Student: The target is a STAS/SEC14 domain-containing protein from an unclassified Thalassotalea, possibly just one domain of it: MSTDDFHICSTSDVLLLTFDEDWALDGYKNRFGESLLEHAKEFNDKKWAVIDDISNWPIKIPEEMEMCNELATRCVEKGFRHCAVCGQEYAISKWMMNKVIPNKVEIAYFDSLSEAKNWLSSLGYNTNFQ

The starting binder is a nanobody, numbered sequentially along its chain: EVQLVESGGGLVQPGGSLRLSCAASGRRSRIIFVGWYRQAPGKGRELVAGIIVYLDFEGYADSVKGRFTISRDNAKNTLYLQMNSLRPEDTAVYYCAFLVLRSRGGRYRRIQYWGQGTLVTVSS

In silico complex, binder last:
Amino acid sequence: MSTDDFHICSTSDVLLLTFDEDWALDGYKNRFGESLLEHAKEFNDKKWAVIDDISNWPIKIPEEMEMCNELATRCVEKGFRHCAVCGQEYAISKWMMNKVIPNKVEIAYFDSLSEAKNWLSSLGYNTNFQ
Amino acid sequence: EVQLVESGGGLVQPGGSLRLSCAASGRRSRIIFVGWYRQAPGKGRELVAGIIVYLDFEGYADSVKGRFTISRDNAKNTLYLQMNSLRPEDTAVYYCAFLVLRSRGGRYRRIQYWGQGTLVTVSS
Repeated sequence: MSTDDFHICSTSDVLLLTFDEDWALDGYKNRFGESLLEHAKEFNDKKWAVIDDISNWPIKIPEEMEMCNELATRCVEKGFRHCAVCGQEYAISKWMMNKVIPNKVEIAYFDSLSEAKNWLSSLGYNTNFQ
Repeated sequence: EVQLVESGGGLVQPGGSLRLSCAASGRRSRIIFVGWYRQAPGKGRELVAGIIVYLDFEGYADSVKGRFTISRDNAKNTLYLQMNSLRPEDTAVYYCAFLVLRSRGGRYRRIQYWGQGTLVTVSS
């Protein structure tokens, strides 16, 4: 498989995103967006969601913020509607995510992956990852 | 090279106040984030308060909201943390941190600079 510093797991309508501790500018810029959109093709433009584990996210720079916004906008066009964010130190990332994610996407923040899964499951999403 | 020196820590009773300062010196750099972190004995370092410079936003950990205030003096290149209504659980070594952007050959690198820390003890 890839030597990428991110990981994407999927169900029939949810993507789980995790990042390695040394995930940085090159990994995000080079392959993450392409990989995310490729996984999203399998949802056939139906409604889908993300669990975003941001435990290892760095503080983003303005150029990265713009790239994230462009990616999220393209994802909305393909059915992206809910984002469950988890991770230990996401206070700064919460400020940034609220600026990056389009208003059409409902964002919620959780202390754990289990709580994030429960929220999305309550909305009708399949959170049973293999 | 950026050097950061914290000051203002000490012993204070619960309910008391302290003001921490962080003086930055060295090369001029594009600063994208400045913040205060703390580390209690046996625990990991946690972000307490920060400023995302290019978004003009201040943020606080839930545990300190309403009690702590972060501020900058850009002319003096100094970061402050006003800590009010202190509690025993605020006891920790407090570190200031500057996240700096370097560019070379059209690529960007993030470099985090840390101070040596200043001890805050809140004890009855």

Where is the site?

Tutor: It spans target loop residues A24, P58 to I61, E89, A91 and I92, and helix residues P62, E64, M65, W95 and M96. All structures and outcomes here are computed, with no experimental check. Each candidate is compared with the reference, the best design so far.

Student: Y54 in CDR2 hydrogen-bonds to the target's K60 backbone and packs against I61, P62 and M65. Does Y54->Q improve the fit?

Tutor: No, predicted binding is about unchanged, so the reference stays. Glutamine keeps only P62, but binder L55 picks up P62 and M65, perhaps compensating.

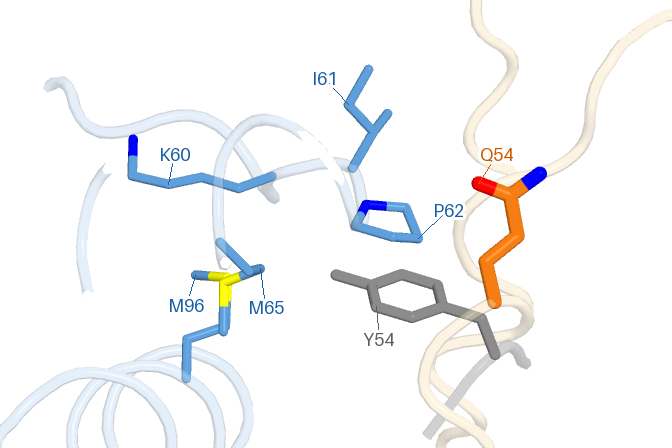
Y54->Q beside target K60, I61, P62 and M65, with the old side chain gray, the new orange and the target blue. Dashes in these pictures mark polar contacts in a single prediction; the text counts only contacts that most of the models share.

Student: G50 in CDR2 grazes target W95. R110 in CDR3 contacts target P58, hydrogen-bonds to the I59 backbone and forms a salt bridge with E64. Good or bad: G50->I/R110->L?

Tutor: Bad, by prediction, with no reliable pose. Leucine cannot make arginine's polar bonds, and isoleucine may crowd position 50, but their effects aren't separated.

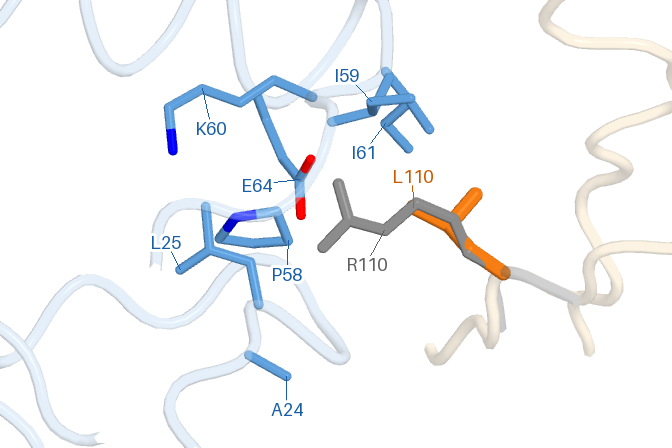
R110->L near target P58, I59 and E64.

Student: I32 in CDR1 rests on target I61. Is I32->L/R110->Y, again replacing that arginine, likely to strengthen binding?

Tutor: No, it probably weakens it, and the pose is uncertain. I suspect the lost charge, though this pair alone cannot show that.

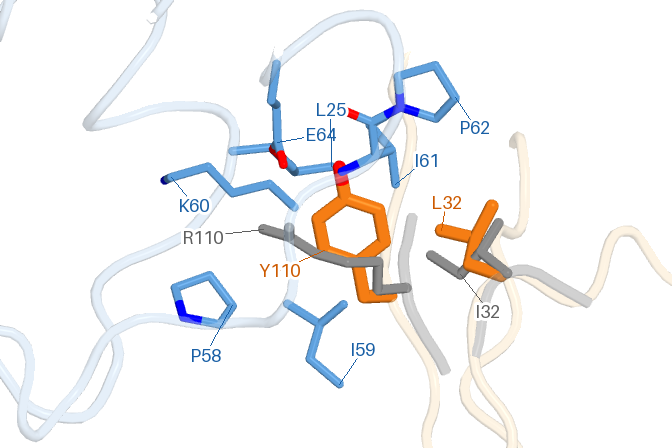
I32->L/R110->Y laid onto the earlier pose, near target I59, I61 and E64.

Student: F33 in CDR1 lies against target I59 and I92. Does F33->V improve complementarity?

Tutor: Yes, predicted binding improves, and this becomes the reference. Valine keeps I92 and loses I59 in this model. A compact hydrophobic side chain may fit beside these isoleucines more comfortably than a ring.

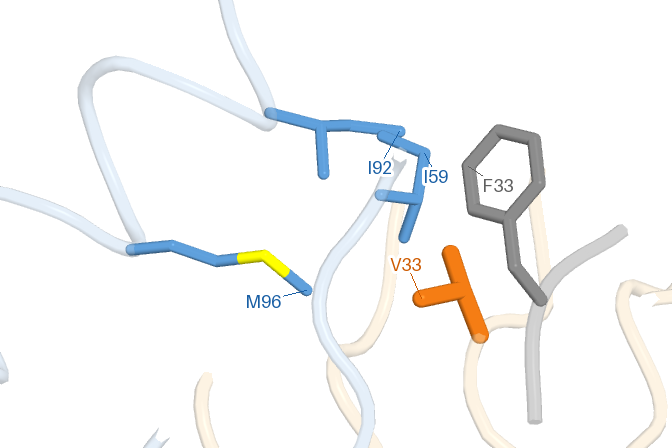
F33->V beside target I59 and I92.

Student: F57 in CDR2 packs against target W95 and K99. Good or bad: F57->Y?

Tutor: Bad, in the prediction. Tyrosine holds W95 but loses K99, so the added hydroxyl may sit awkwardly in this arrangement.

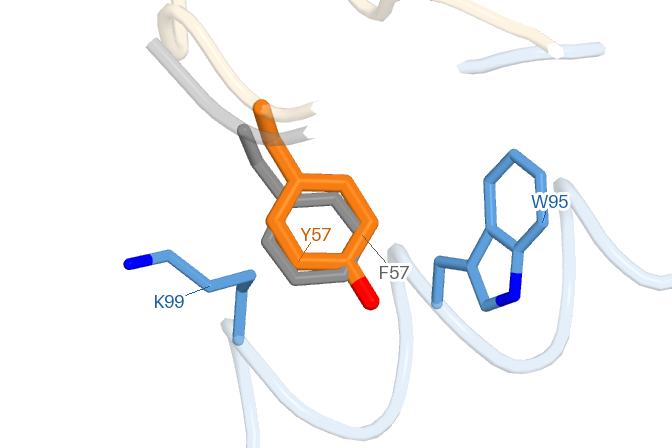
F57->Y beside target W95 and K99.

Student: Binder I32 now only brushes target K60 and P62. Is I32->L alone likely to strengthen binding?

Tutor: No, it is probably neutral, and isn't kept. Leucine reaches target I61, but trading one similar hydrophobic shape for another apparently adds little.

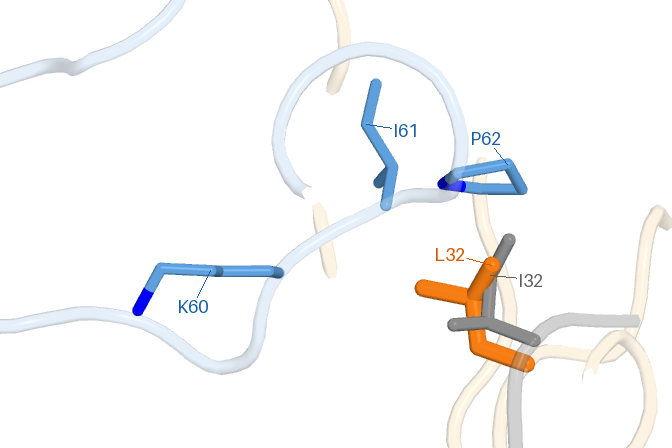
I32->L near target K60, I61 and P62.

Student: L55 in CDR2 leans on target K99, and L99 in CDR3 on target I59. Does L55->T/L99->F improve the fit?

Tutor: No, predicted binding worsens. Phenylalanine still meets I59, but threonine hardly reaches K99, and binder F57 loses that lysine too. Thinner packing could be responsible, though neither mutation is isolated.

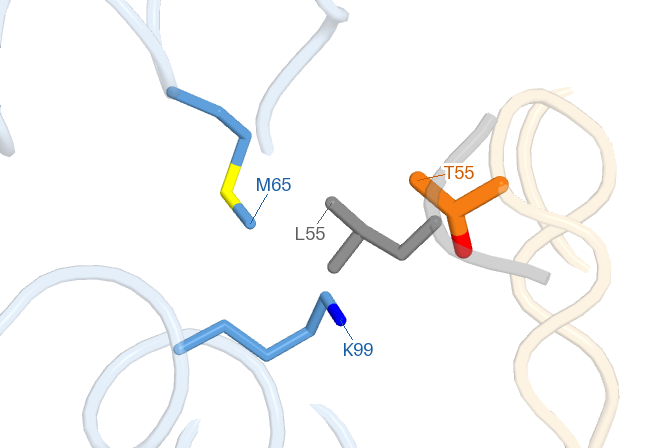
L55->T near target M65 and K99.

Student: The binder's G59, in CDR2, just skims target W95. Good or bad: G59->T?

Tutor: Bad, as modelled. Threonine finds no stable partner and the pose shifts. Binder I32, V33 and L55 gain contacts, but L47 loses target W95, and L55 and F57 lose K99. Glycine's small size or flexibility may matter here.

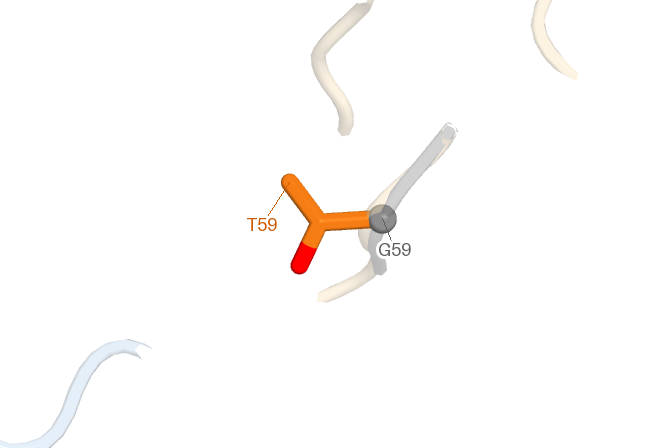
G59->T with the old binder laid onto the new pose, and no target residue close enough to draw.

Student: Binder R110 still engages target P58, I59 and E64. Is R110->Y alone likely to strengthen binding?

Tutor: No, it probably weakens it greatly, leaving no trustworthy pose. This isolates position 110. Arginine's reach and positive charge appear central, offering E64 a salt bridge that neither tyrosine nor leucine can.

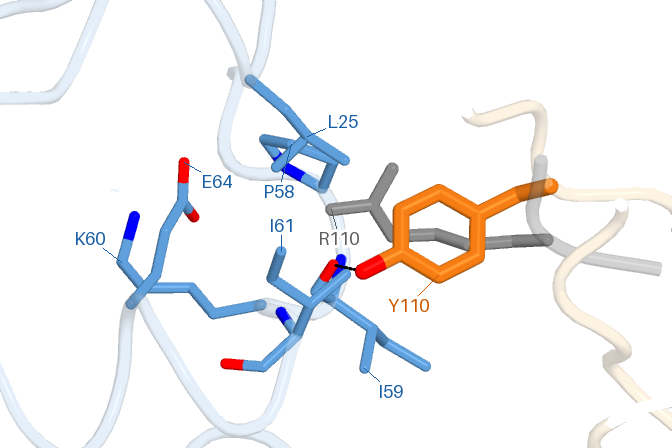
R110->Y near target P58, I59 and E64.

Student: Binder L55 contacts target K99, while Q112 in CDR3 has no steady partner. Does L55->A/Q112->R improve complementarity?

Tutor: Yes, predicted binding improves, giving a new reference. The pose shifts: A55 meets target W95, and R112 forms a salt bridge with E89. Binder Y54 gains packing on K60, while L47, F57 and Y108 each lose a contact. The charge pair and the smaller side chain could both contribute.

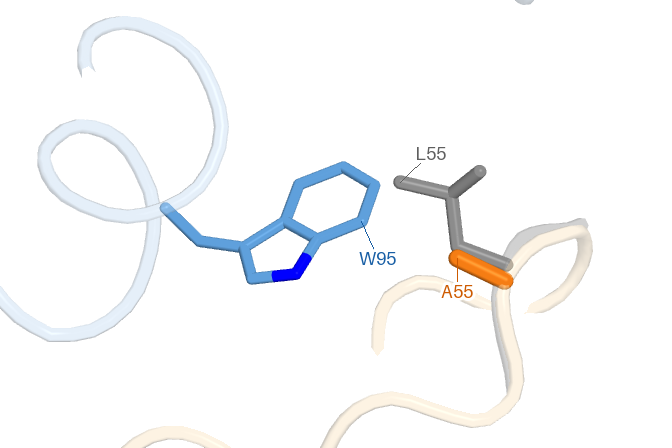
L55->A beside target W95, with the old binder laid onto the new pose.

Student: Binder R112 now pairs with target E89. Good or bad: R112->L?

Tutor: Very bad, by prediction. Leucine makes no lasting contact, and binder Y54 loses its K60 packing, although F57 gains target A91 and I92. That suggests a positive charge near E89 matters.

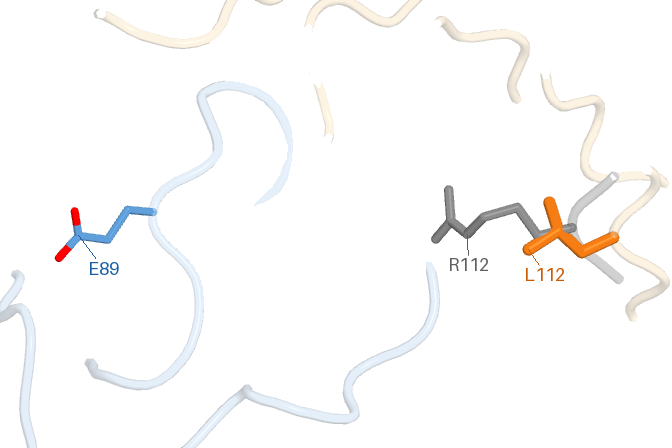
R112->L near target E89.

Student: In this reference, binder I32 touches target I61, and F57 touches W95. Is I32->L/F57->Y likely to strengthen binding?

Tutor: Yes, likely, and the pair is carried forward. Both keep the same partners, so contacts don't explain the gain. Earlier, L32 alone is neutral and Y57 alone unfavorable. The shifted pose or the combination may change their value; F57 has already lost the K99 contact that tyrosine previously cost.

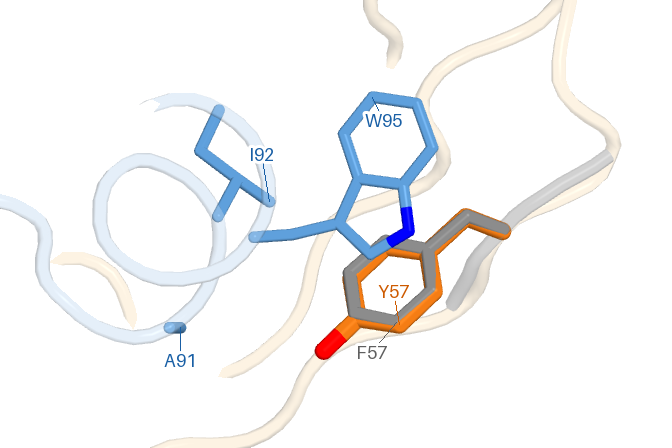
F57->Y near target A91, I92 and W95.

Student: I52 in CDR2 packs against target I92, W95 and M96. Y54 bonds to the K60 backbone and touches I61 and P62. Does I52->M/Y54->Q improve the fit?

Tutor: No, predicted binding worsens sharply, and no pose is dependable. Since Y54->Q is tolerated in the starting design, suspicion falls on flexible methionine replacing branched isoleucine in that hydrophobic patch. The background differs, though, and both may contribute.

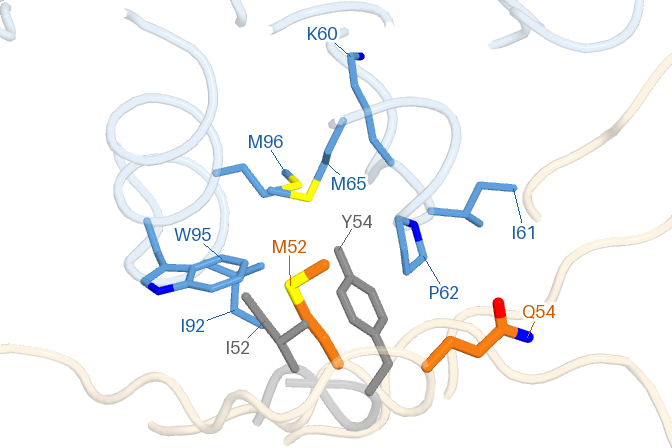
I52->M/Y54->Q near target K60, P62, I92, W95 and M96.

Student: The binder's E58, in CDR2, has no regular target contact. Good or bad: E58->K?

Tutor: Neither, in the prediction, so the reference stands. Lysine finds no partner either, presumably why reversing the charge matters so little.

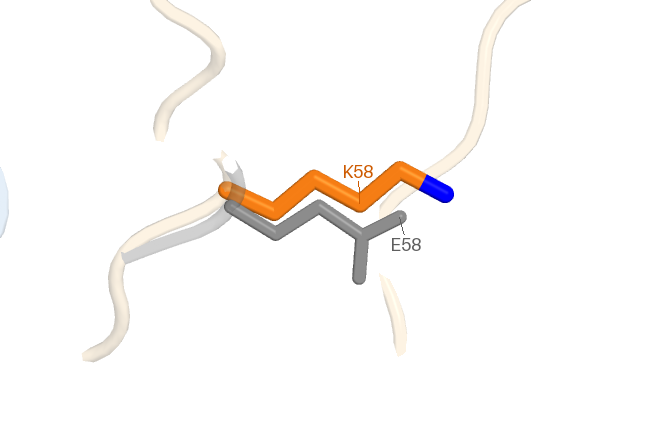
E58->K, with no target residue close enough to draw.

Student: I31 in CDR1 has no steady contact, and Y54 still meets target K60, I61 and P62. Is I31->T/Y54->F likely to strengthen binding?

Tutor: No, it is probably neutral, and isn't adopted. T31 stays unengaged. Phenylalanine loses the hydrogen bond and I61, but packs against P62 and M65, perhaps an even trade. Binder R110 gains target P58, while I52 loses M96.

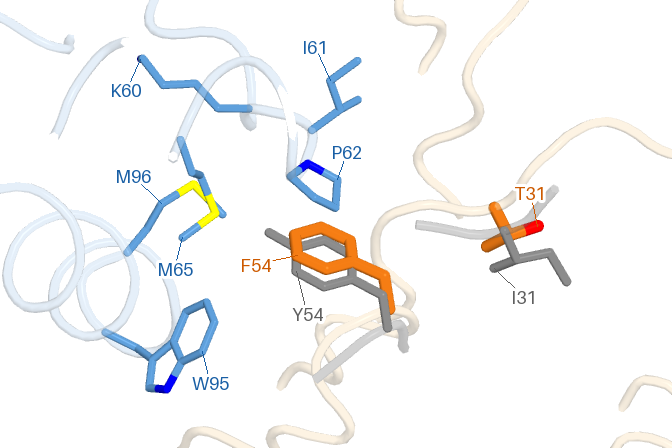
I31->T/Y54->F near target K60, I61, P62 and M65.

Student: R104 in CDR3 also lacks a steady partner, and Y54 has those same contacts. Does Y54->F/R104->S improve complementarity?

Tutor: No, predicted binding is essentially unchanged, and the reference remains. S104 makes no stable contact, and F54 again lies against target P62 and M65. The tyrosine's hydrogen bond looks dispensable.

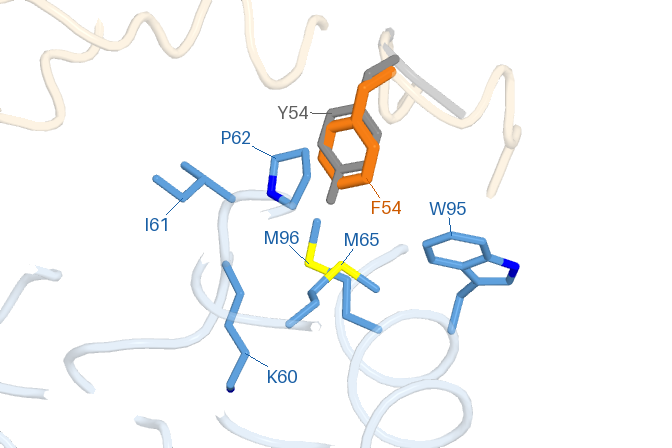
Y54->F near target K60, I61, P62 and M65.

Student: Binder A55 sits against target W95. Good or bad: A55->R?

Tutor: Very bad, as computed. Arginine still touches W95 but brings its positive charge close to target K99, so repulsion is a plausible cause. Binder Y54 gains target M65, while L47 loses A91.

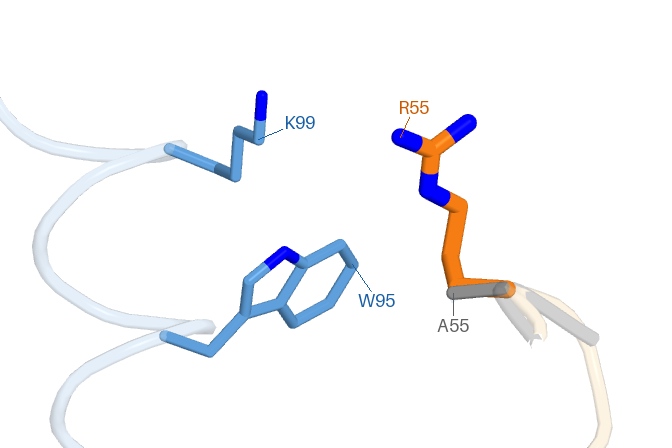
A55->R beside target W95 and K99.

Student: Which design is best overall?

Tutor: The one carrying I32->L/F33->V/L55->A/F57->Y/Q112->R, with a confidently modelled interface and far better predicted binding than the start: EVQLVESGGGLVQPGGSLRLSCAASGRRSRILVVGWYRQAPGKGRELVAGIIVYADYEGYADSVKGRFTISRDNAKNTLYLQMNSLRPEDTAVYYCAFLVLRSRGGRYRRIRYWGQGTLVTVSS

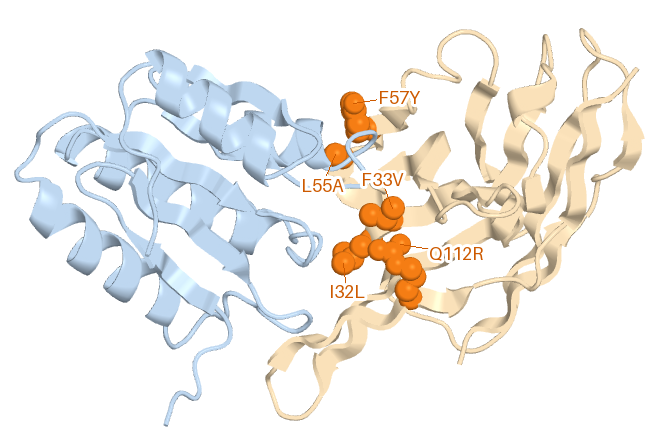
The final complex, with the target pale blue, the binder pale orange and side chains that differ from the start as orange spheres.

Student: What does this target want from a binder?

Tutor: The predictions favor hydrophobic packing supported by well-placed positive charges. Binder L32, L101 and Y108 cover target I61, while compact V33 and L99 meet I59. V33, framework L47 and I52 gather around target I92, and I52, small A55 and aromatic Y57 meet W95. Position 54 accepts tyrosine or phenylalanine against target P62.

They favor arginine at 110, for target E64 and the I59 backbone, and also at 112. The latter's salt bridge to E89 is less certain, since the final model instead shows framework Y37 hydrogen-bonding to that glutamate.

They disfavor hydrophobic replacements for either arginine, a positive charge at 55 near target K99, threonine in place of binder G59 and, more tentatively, methionine at 52.